Biochemist: The target is endoribonuclease YbeY from the Bacteroidota/Chlorobiota group: MFQFFNTTKLEFPVAETTINELINLFIQRHSCTIEFIEIVLVDEIEIRRINSEYLKRDYITDIISFHYHEESESVDSLNRTCLEGTIYCCLPRIIEQSRELNVKLHTECLRILVHGLLHIFGFDDSTEQQKKIMTMEEDAIIQQIILE

The starting nanobody, numbered sequentially, is: DVQLVESGGGLVQAGGSLRLSCAASGFGPRLIMQYWGRQAPGKGREWVSGINDVLGQKAYASSVKGRFTISRDNAKNTLYLQMNNLKPEDTALYYCVKMSPVPFGSGSRESALAYWGQGTQVTVSS

The predicted pose of the binder on its target:
Amino acid sequence: MFQFFNTTKLEFPVAETTINELINLFIQRHSCTIEFIEIVLVDEIEIRRINSEYLKRDYITDIISFHYHEESESVDSLNRTCLEGTIYCCLPRIIEQSRELNVKLHTECLRILVHGLLHIFGFDDSTEQQKKIMTMEEDAIIQQIILE
Amino acid sequence: DVQLVESGGGLVQAGGSLRLSCAASGFGPRLIMQYWGRQAPGKGREWVSGINDVLGQKAYASSVKGRFTISRDNAKNTLYLQMNNLKPEDTALYYCVKMSPVPFGSGSRESALAYWGQGTQVTVSS
């Protein structure tokens, strides 16, 4: 089950059909399934509130992703992993970030969505090596979407 | 700790209505998300309807859209499911799930704990 909510006045550059394609490519690549994924587009005030209230951080960020797990469970295995989580996306920050990086907004939005799914799946980017791995995984999905 | 208690299930004739409640206790004022799931005998779990913390955005499975209405009373810390025009295929154990963030801020990967109620049985007779 996948749900997309836009709580802002801005139009998200990636169509829901493309988001579905992205998710399908992701689950095929990682041999996983989707129990429930929620993507919530929020403004800067709301992302800062979520960061502050839930994570005790007081700054605006492009994405916050939560993977869901039961209290008695540890991180699941890669194979047959059932994804469940919420991805909060701050489009105004993503727009600013795409300009800073000199990349197309559509491409940056795709990257942010794959990034969120990778976190829900179990990837981390705390180290430079982990960041390289996540970037490679992001590129793989993005290239397939762009070539279509 | 967090406790979720469902109520409002029962036996009802097709076309009837029921209102489920999920009372939460022992948690903070905000949630990432709450939802109702259901499980019919011999079937897997089915996500039914959810409500998030961002402006109370609501979602419904296609099988219940237009018949079920989710709502939340923040003051009572209670999630509701109004079920109208019930059908025999709605027969299931209905359970609520609450996602609470874990304040663990290392890296960019965040997690939330899922808390489950024991469920309330809904049986729809033809």

Structural biologist: All structures and binding effects here are computed predictions, not measurements.

Biochemist: How does predicted affinity change with Val54 to His, in the binder's CDR2?

Structural biologist: It holds steady. Valine packs against target Thr7, Val40, Val42, Glu46 and Tyr88, whereas histidine hydrogen-bonds to Glu46. Binder Asp53 also loses its salt bridge to target Arg49. The new bond may just offset these losses, so the starting design remains the reference.

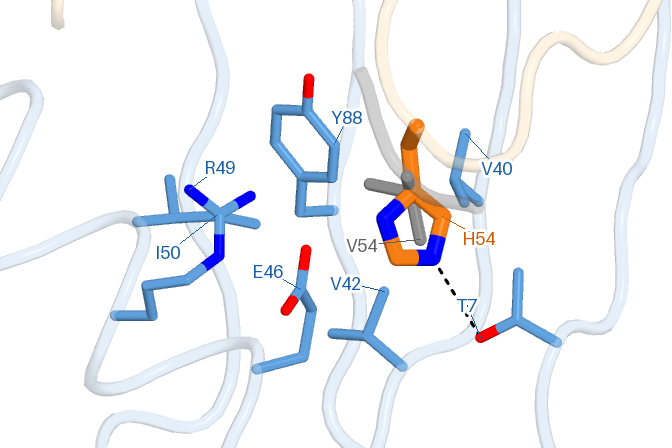
Val54 to His near target Val40, Glu46 and Tyr88, with the old side chain gray, the new one orange and target residues blue. The close-ups each come from a single predicted structure, whose polar contacts are dashed; some don't hold up in repeat predictions, and the text doesn't count them.

Biochemist: Where does the CDR3 variant with Val102 to Thr and Ser108 to Thr stand?

Structural biologist: Level with the reference in predicted binding. Neither residue at 102 makes a lasting target contact. Thr108 keeps serine's hydrogen bond to target Asp125, packs against it and adds a bond to Asp124, without evident benefit. Neither mutation is kept.

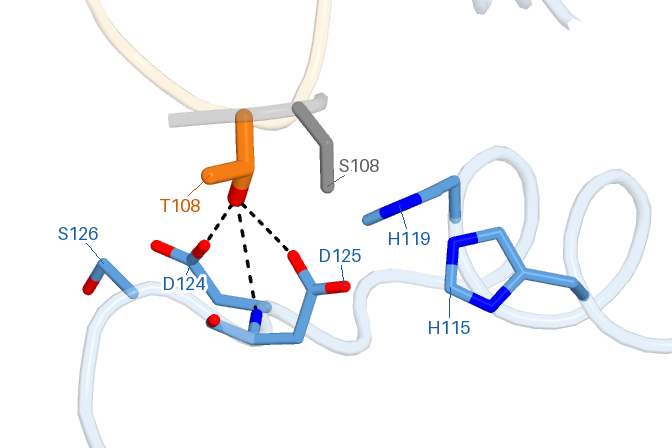
Ser108 to Thr near target Asp124 and Asp125.

Biochemist: Would Leu113 to His, also in CDR3, be preferred over the reference?

Structural biologist: No, neither is predicted to bind better. Leucine rests against target His69 and Glu71. Histidine keeps only Glu71, which binder Tyr115 now also touches. That looks like an even exchange, and leucine stays.

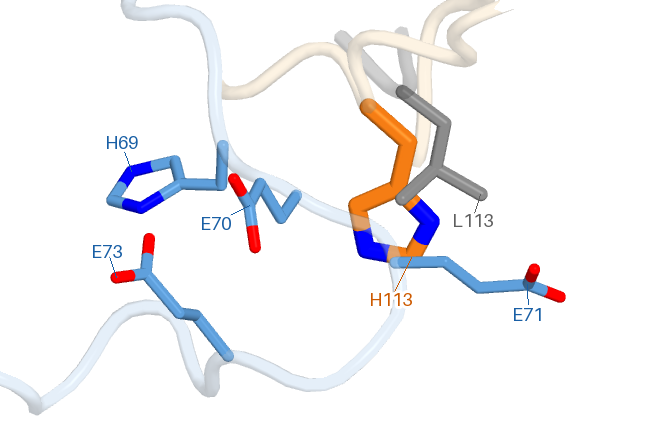
Leu113 to His near target His69 and Glu71.

Biochemist: Does Met33 to Tyr in CDR1, with Asn52 to Ile in CDR2, favour or disfavour binding?

Structural biologist: The pair strongly disfavours predicted binding and is dropped. In the reference, Met33 packs against target Phe36, and Asn52 hydrogen-bonds to target Glu38. Isoleucine cannot make that side-chain bond, but the variant has no reliable pose, and this comparison cannot separate the mutations.

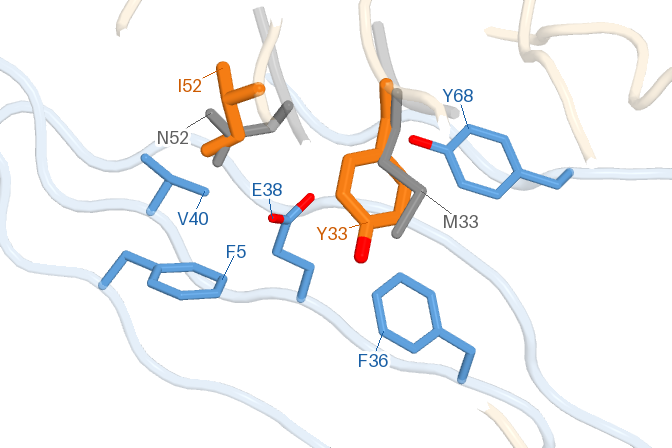
Met33 to Tyr and Asn52 to Ile near target Phe36 and Glu38.

Biochemist: True or false: with Leu113 to Lys, the nanobody binds less well than the reference.

Structural biologist: False; it is predicted to bind about as well. Lysine only grazes target His69 and Glu71, forming no salt bridge despite its charge. Contacts elsewhere come and go. Leucine's packing seems dispensable, but the reference stands.

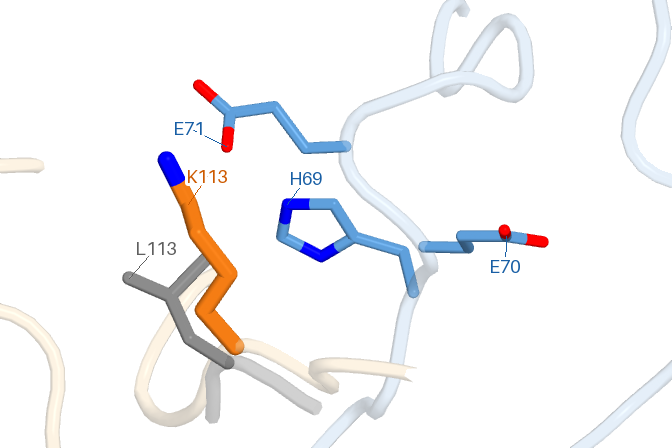
Leu113 to Lys near target His69, Glu70 and Glu71.

Biochemist: Describe the change in predicted affinity from Glu110 to Ala, in CDR3.

Structural biologist: It rises, making this the new reference. Alanine gives up glutamate's salt bridge to target Arg57 but keeps the packing on target Leu55 and Phe66 and the backbone hydrogen bonds to Ser65 and His67. Binder Gly107 now bonds to Arg57 through its backbone, and Ser108 packs against target Ile63. A small, uncharged side chain may suit these greasy neighbours and let the loop settle.

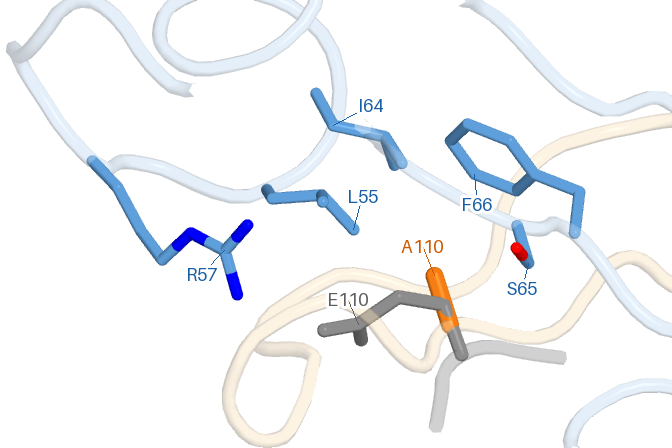
Glu110 to Ala near target Leu55, Arg57 and Phe66.

Biochemist: Where does Leu113 to Tyr stand against that reference?

Structural biologist: Level in predicted binding, so it is not kept. Tyrosine holds target His69 but loses Glu71. Binder Ser111 gains a hydrogen bond to His69, while framework Trp116 loses one to target Glu70. With histidine, lysine and tyrosine all neutral, position 113 appears permissive.

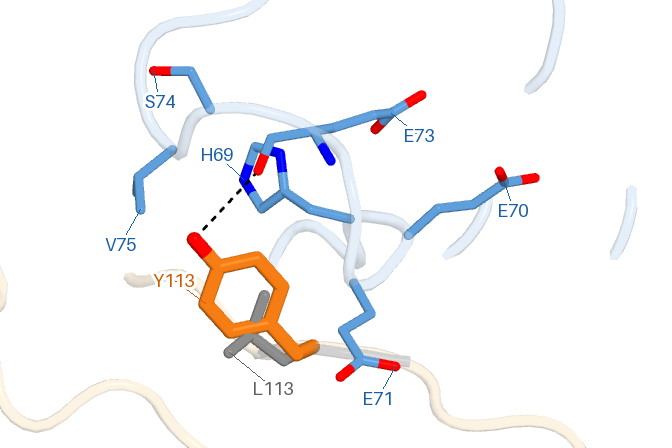
Leu113 to Tyr near target His69 and Glu71.

Biochemist: Would Val102 to Phe with Ala110 to Met be preferred?

Structural biologist: No, the reference is predicted to bind better. Val102 only brushes the target, and phenylalanine finds no stable contact. Methionine repeats alanine's packing and backbone bonds, while binder Pro101 loses target Phe66. Extra bulk may disturb CDR3, but either mutation could be responsible.

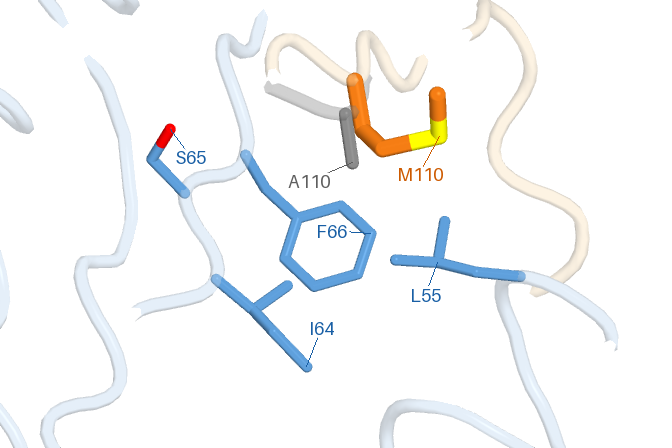
Ala110 to Met near target Leu55, Ser65 and Phe66.

Biochemist: Comment on whether Asp53 to Arg, in CDR2, favours or disfavours binding.

Structural biologist: It disfavours predicted binding, so aspartate stays. Asp53 forms a salt bridge with target Arg49 and a hydrogen bond with target Tyr54, though it lies near the like-charged Glu46. Arginine loses both bonds and gains no lasting partner. A positive charge beside Arg49 is plausibly unwelcome.

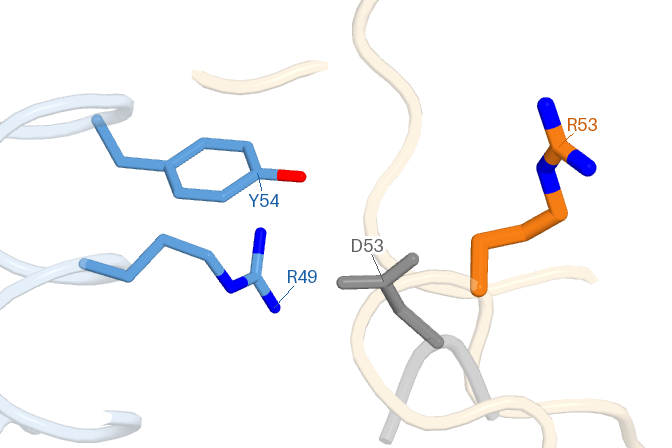
Asp53 to Arg near target Arg49 and Tyr54.

Biochemist: True or false: Met33 to Tyr, with Ala114 to Ile in CDR3, weakens binding.

Structural biologist: False; predicted binding improves, and both mutations enter the reference. Tyr33 keeps methionine's contact with target Phe36 and also reaches Glu38 and Tyr68. Ile114 retains alanine's backbone bond to target His69 and adds packing on Tyr68 and His69. Both larger side chains cover more aromatic surface, though neither can take sole credit. Tyrosine's acceptance here points toward Ile52 as the earlier problem, albeit in a different background.

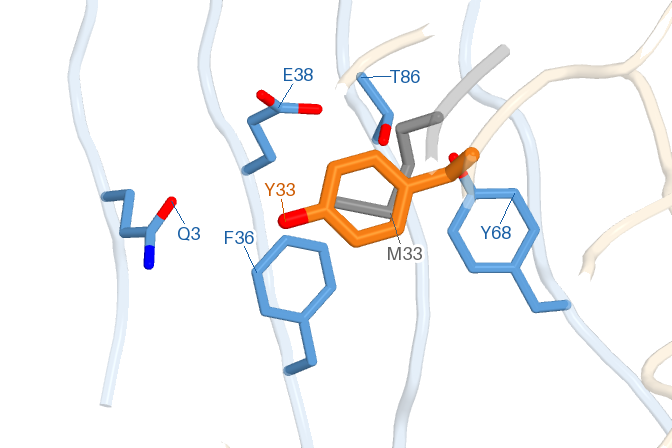
Met33 to Tyr near target Phe36, Glu38 and Tyr68.

Biochemist: What does Asn52 to His do to predicted affinity?

Structural biologist: It falls sharply, so asparagine stays. Asn52 hydrogen-bonds to both Glu38 and Tyr88 of the target. Histidine keeps the Glu38 bond and touches Phe5, but loses Tyr88. Binder Val54 also loses its contacts with target Arg49, Ile50 and Tyr54. This site seems to need a compact polar side chain, with the ring perhaps displacing CDR2.

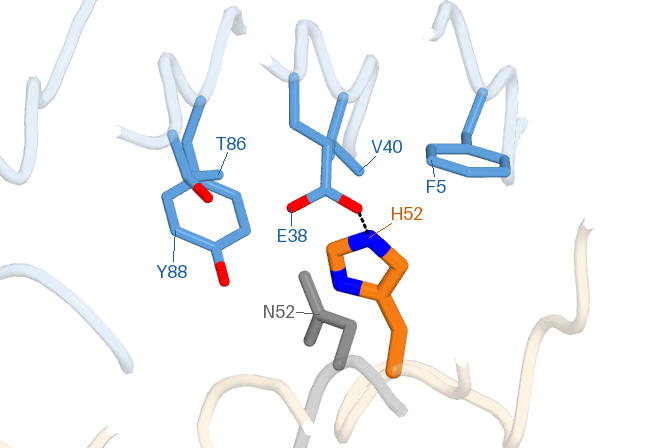
Asn52 to His near target Phe5, Glu38 and Tyr88.

Biochemist: Where does the variant with Ala110 to Ser and Ile114 to Val stand?

Structural biologist: Behind the reference in predicted binding, and it is discarded. Both positions keep their target partners and backbone bonds, so the contacts do not explain the drop. A hydroxyl beside target Leu55 and Phe66, or thinner coverage of Tyr68, might contribute.

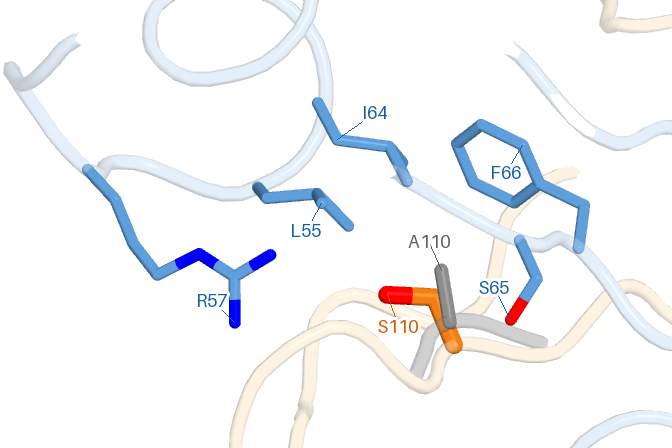
Ala110 to Ser near target Leu55, Ser65 and Phe66.

Biochemist: Would Asn52 to Trp with Leu55 to Tyr, both in the binder's CDR2, be preferred?

Structural biologist: No, the reference is predicted to bind far better. The variant yields no trustworthy pose. It replaces both the asparagine bonded to target Glu38 and Tyr88 and the leucine packed against target Val40, Val42, Glu46 and Tyr88. Crowding at 52 would fit the histidine result, but Tyr55 may share the blame.

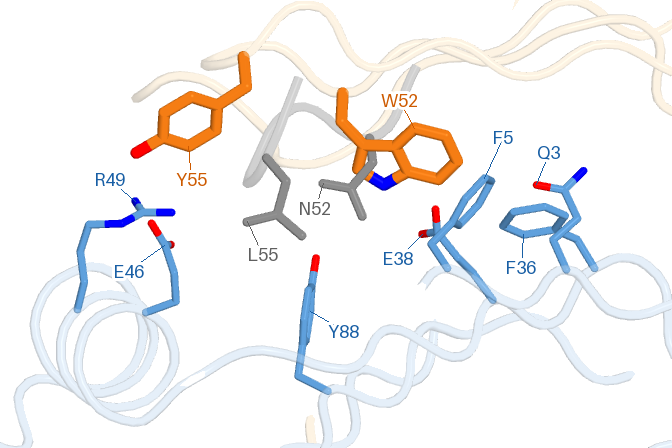
Asn52 to Trp and Leu55 to Tyr, laid onto the earlier design's pose, near target Glu38, Glu46 and Tyr88.

Biochemist: Does Leu31 to Val, in CDR1, favour or disfavour binding?

Structural biologist: It is predicted to do neither, and leucine stays. Both residues make only glancing contact with target Tyr54, so shortening the side chain probably sacrifices little.

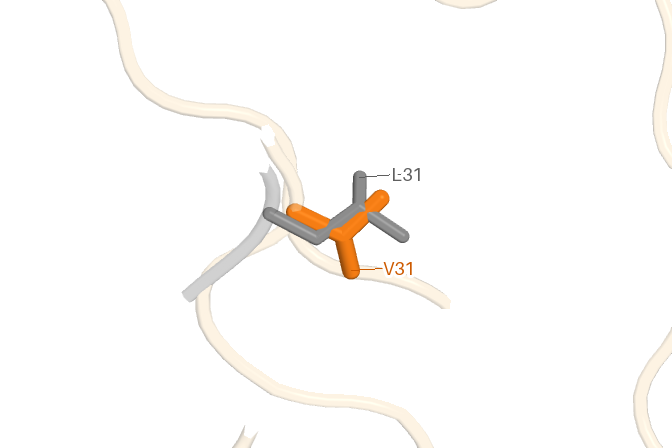
Leu31 to Val, with no target residue close enough to be drawn.

Biochemist: True or false: with Gln57 to Leu in CDR2, the nanobody binds less well than the reference.

Structural biologist: False; it is predicted to bind better and becomes the reference. Glutamine only skims target Phe5 and Thr7, whereas leucine packs against both and Val40. Binder Leu55 lets go of Val40 and Val42, while Tyr35 and Met99 gain contact with target Phe36. A hydrophobic side chain seems the better match for this largely nonpolar patch.

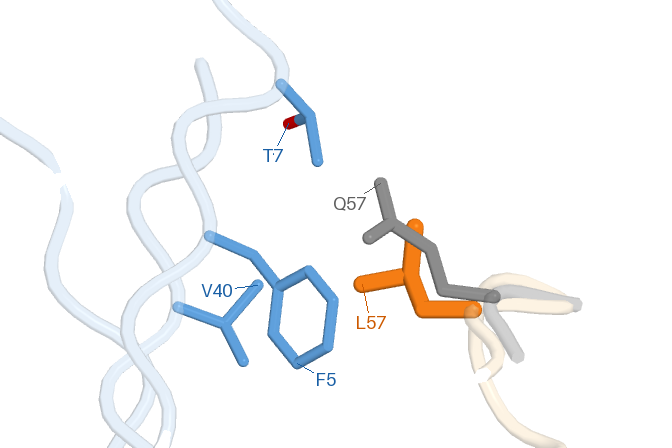
Gln57 to Leu near target Phe5, Thr7 and Val40.

Biochemist: Which design is best overall?

Structural biologist: The one carrying Met33 to Tyr, Gln57 to Leu, Glu110 to Ala and Ala114 to Ile. It has a confidently modelled interface and is predicted to bind far better than the start: DVQLVESGGGLVQAGGSLRLSCAASGFGPRLIYQYWGRQAPGKGREWVSGINDVLGLKAYASSVKGRFTISRDNAKNTLYLQMNNLKPEDTALYYCVKMSPVPFGSGSRASALIYWGQGTQVTVSS

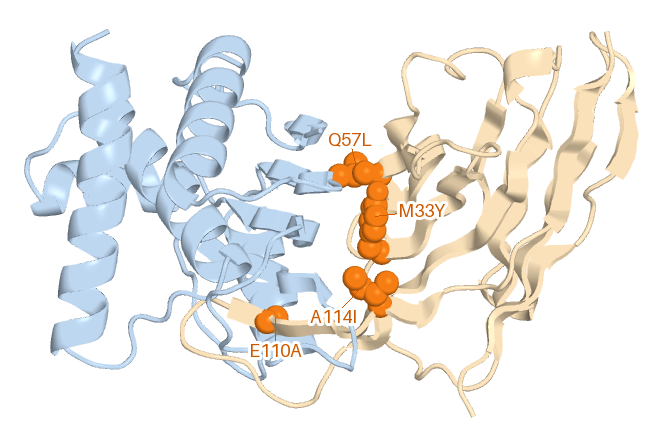
The whole final complex, with the target pale blue, the binder pale orange and side chains that differ from the start as orange spheres.

Biochemist: What does this target want from a binder?

Structural biologist: The predictions favour CDR3 backbone pairing with target Ser65, His67 and His69, through binder positions 108, 110, 112 and 114, with Arg109 forming a salt bridge to target Asp76. Position 110 appears to suit a small nonpolar residue.

They also favour hydrophobic coverage of the target's strands: binder Leu57 on Phe5 and Val40, and Tyr33 with Ile114, supported only as a pair, around Phe36 and Tyr68. Binder Ile32 and Val54 pack against target Tyr54. In CDR2, they favour a compact asparagine at 52, bonded to target Glu38 and Tyr88, and aspartate over arginine at 53, although the final model lacks its salt bridge.

Avoid bulk at binder position 52, where every replacement tried belongs to a variant predicted to be far worse, and positive charge at 53. Be wary of enlarging 110 or making it polar. The mutations tried at 31 and 113 make little predicted difference.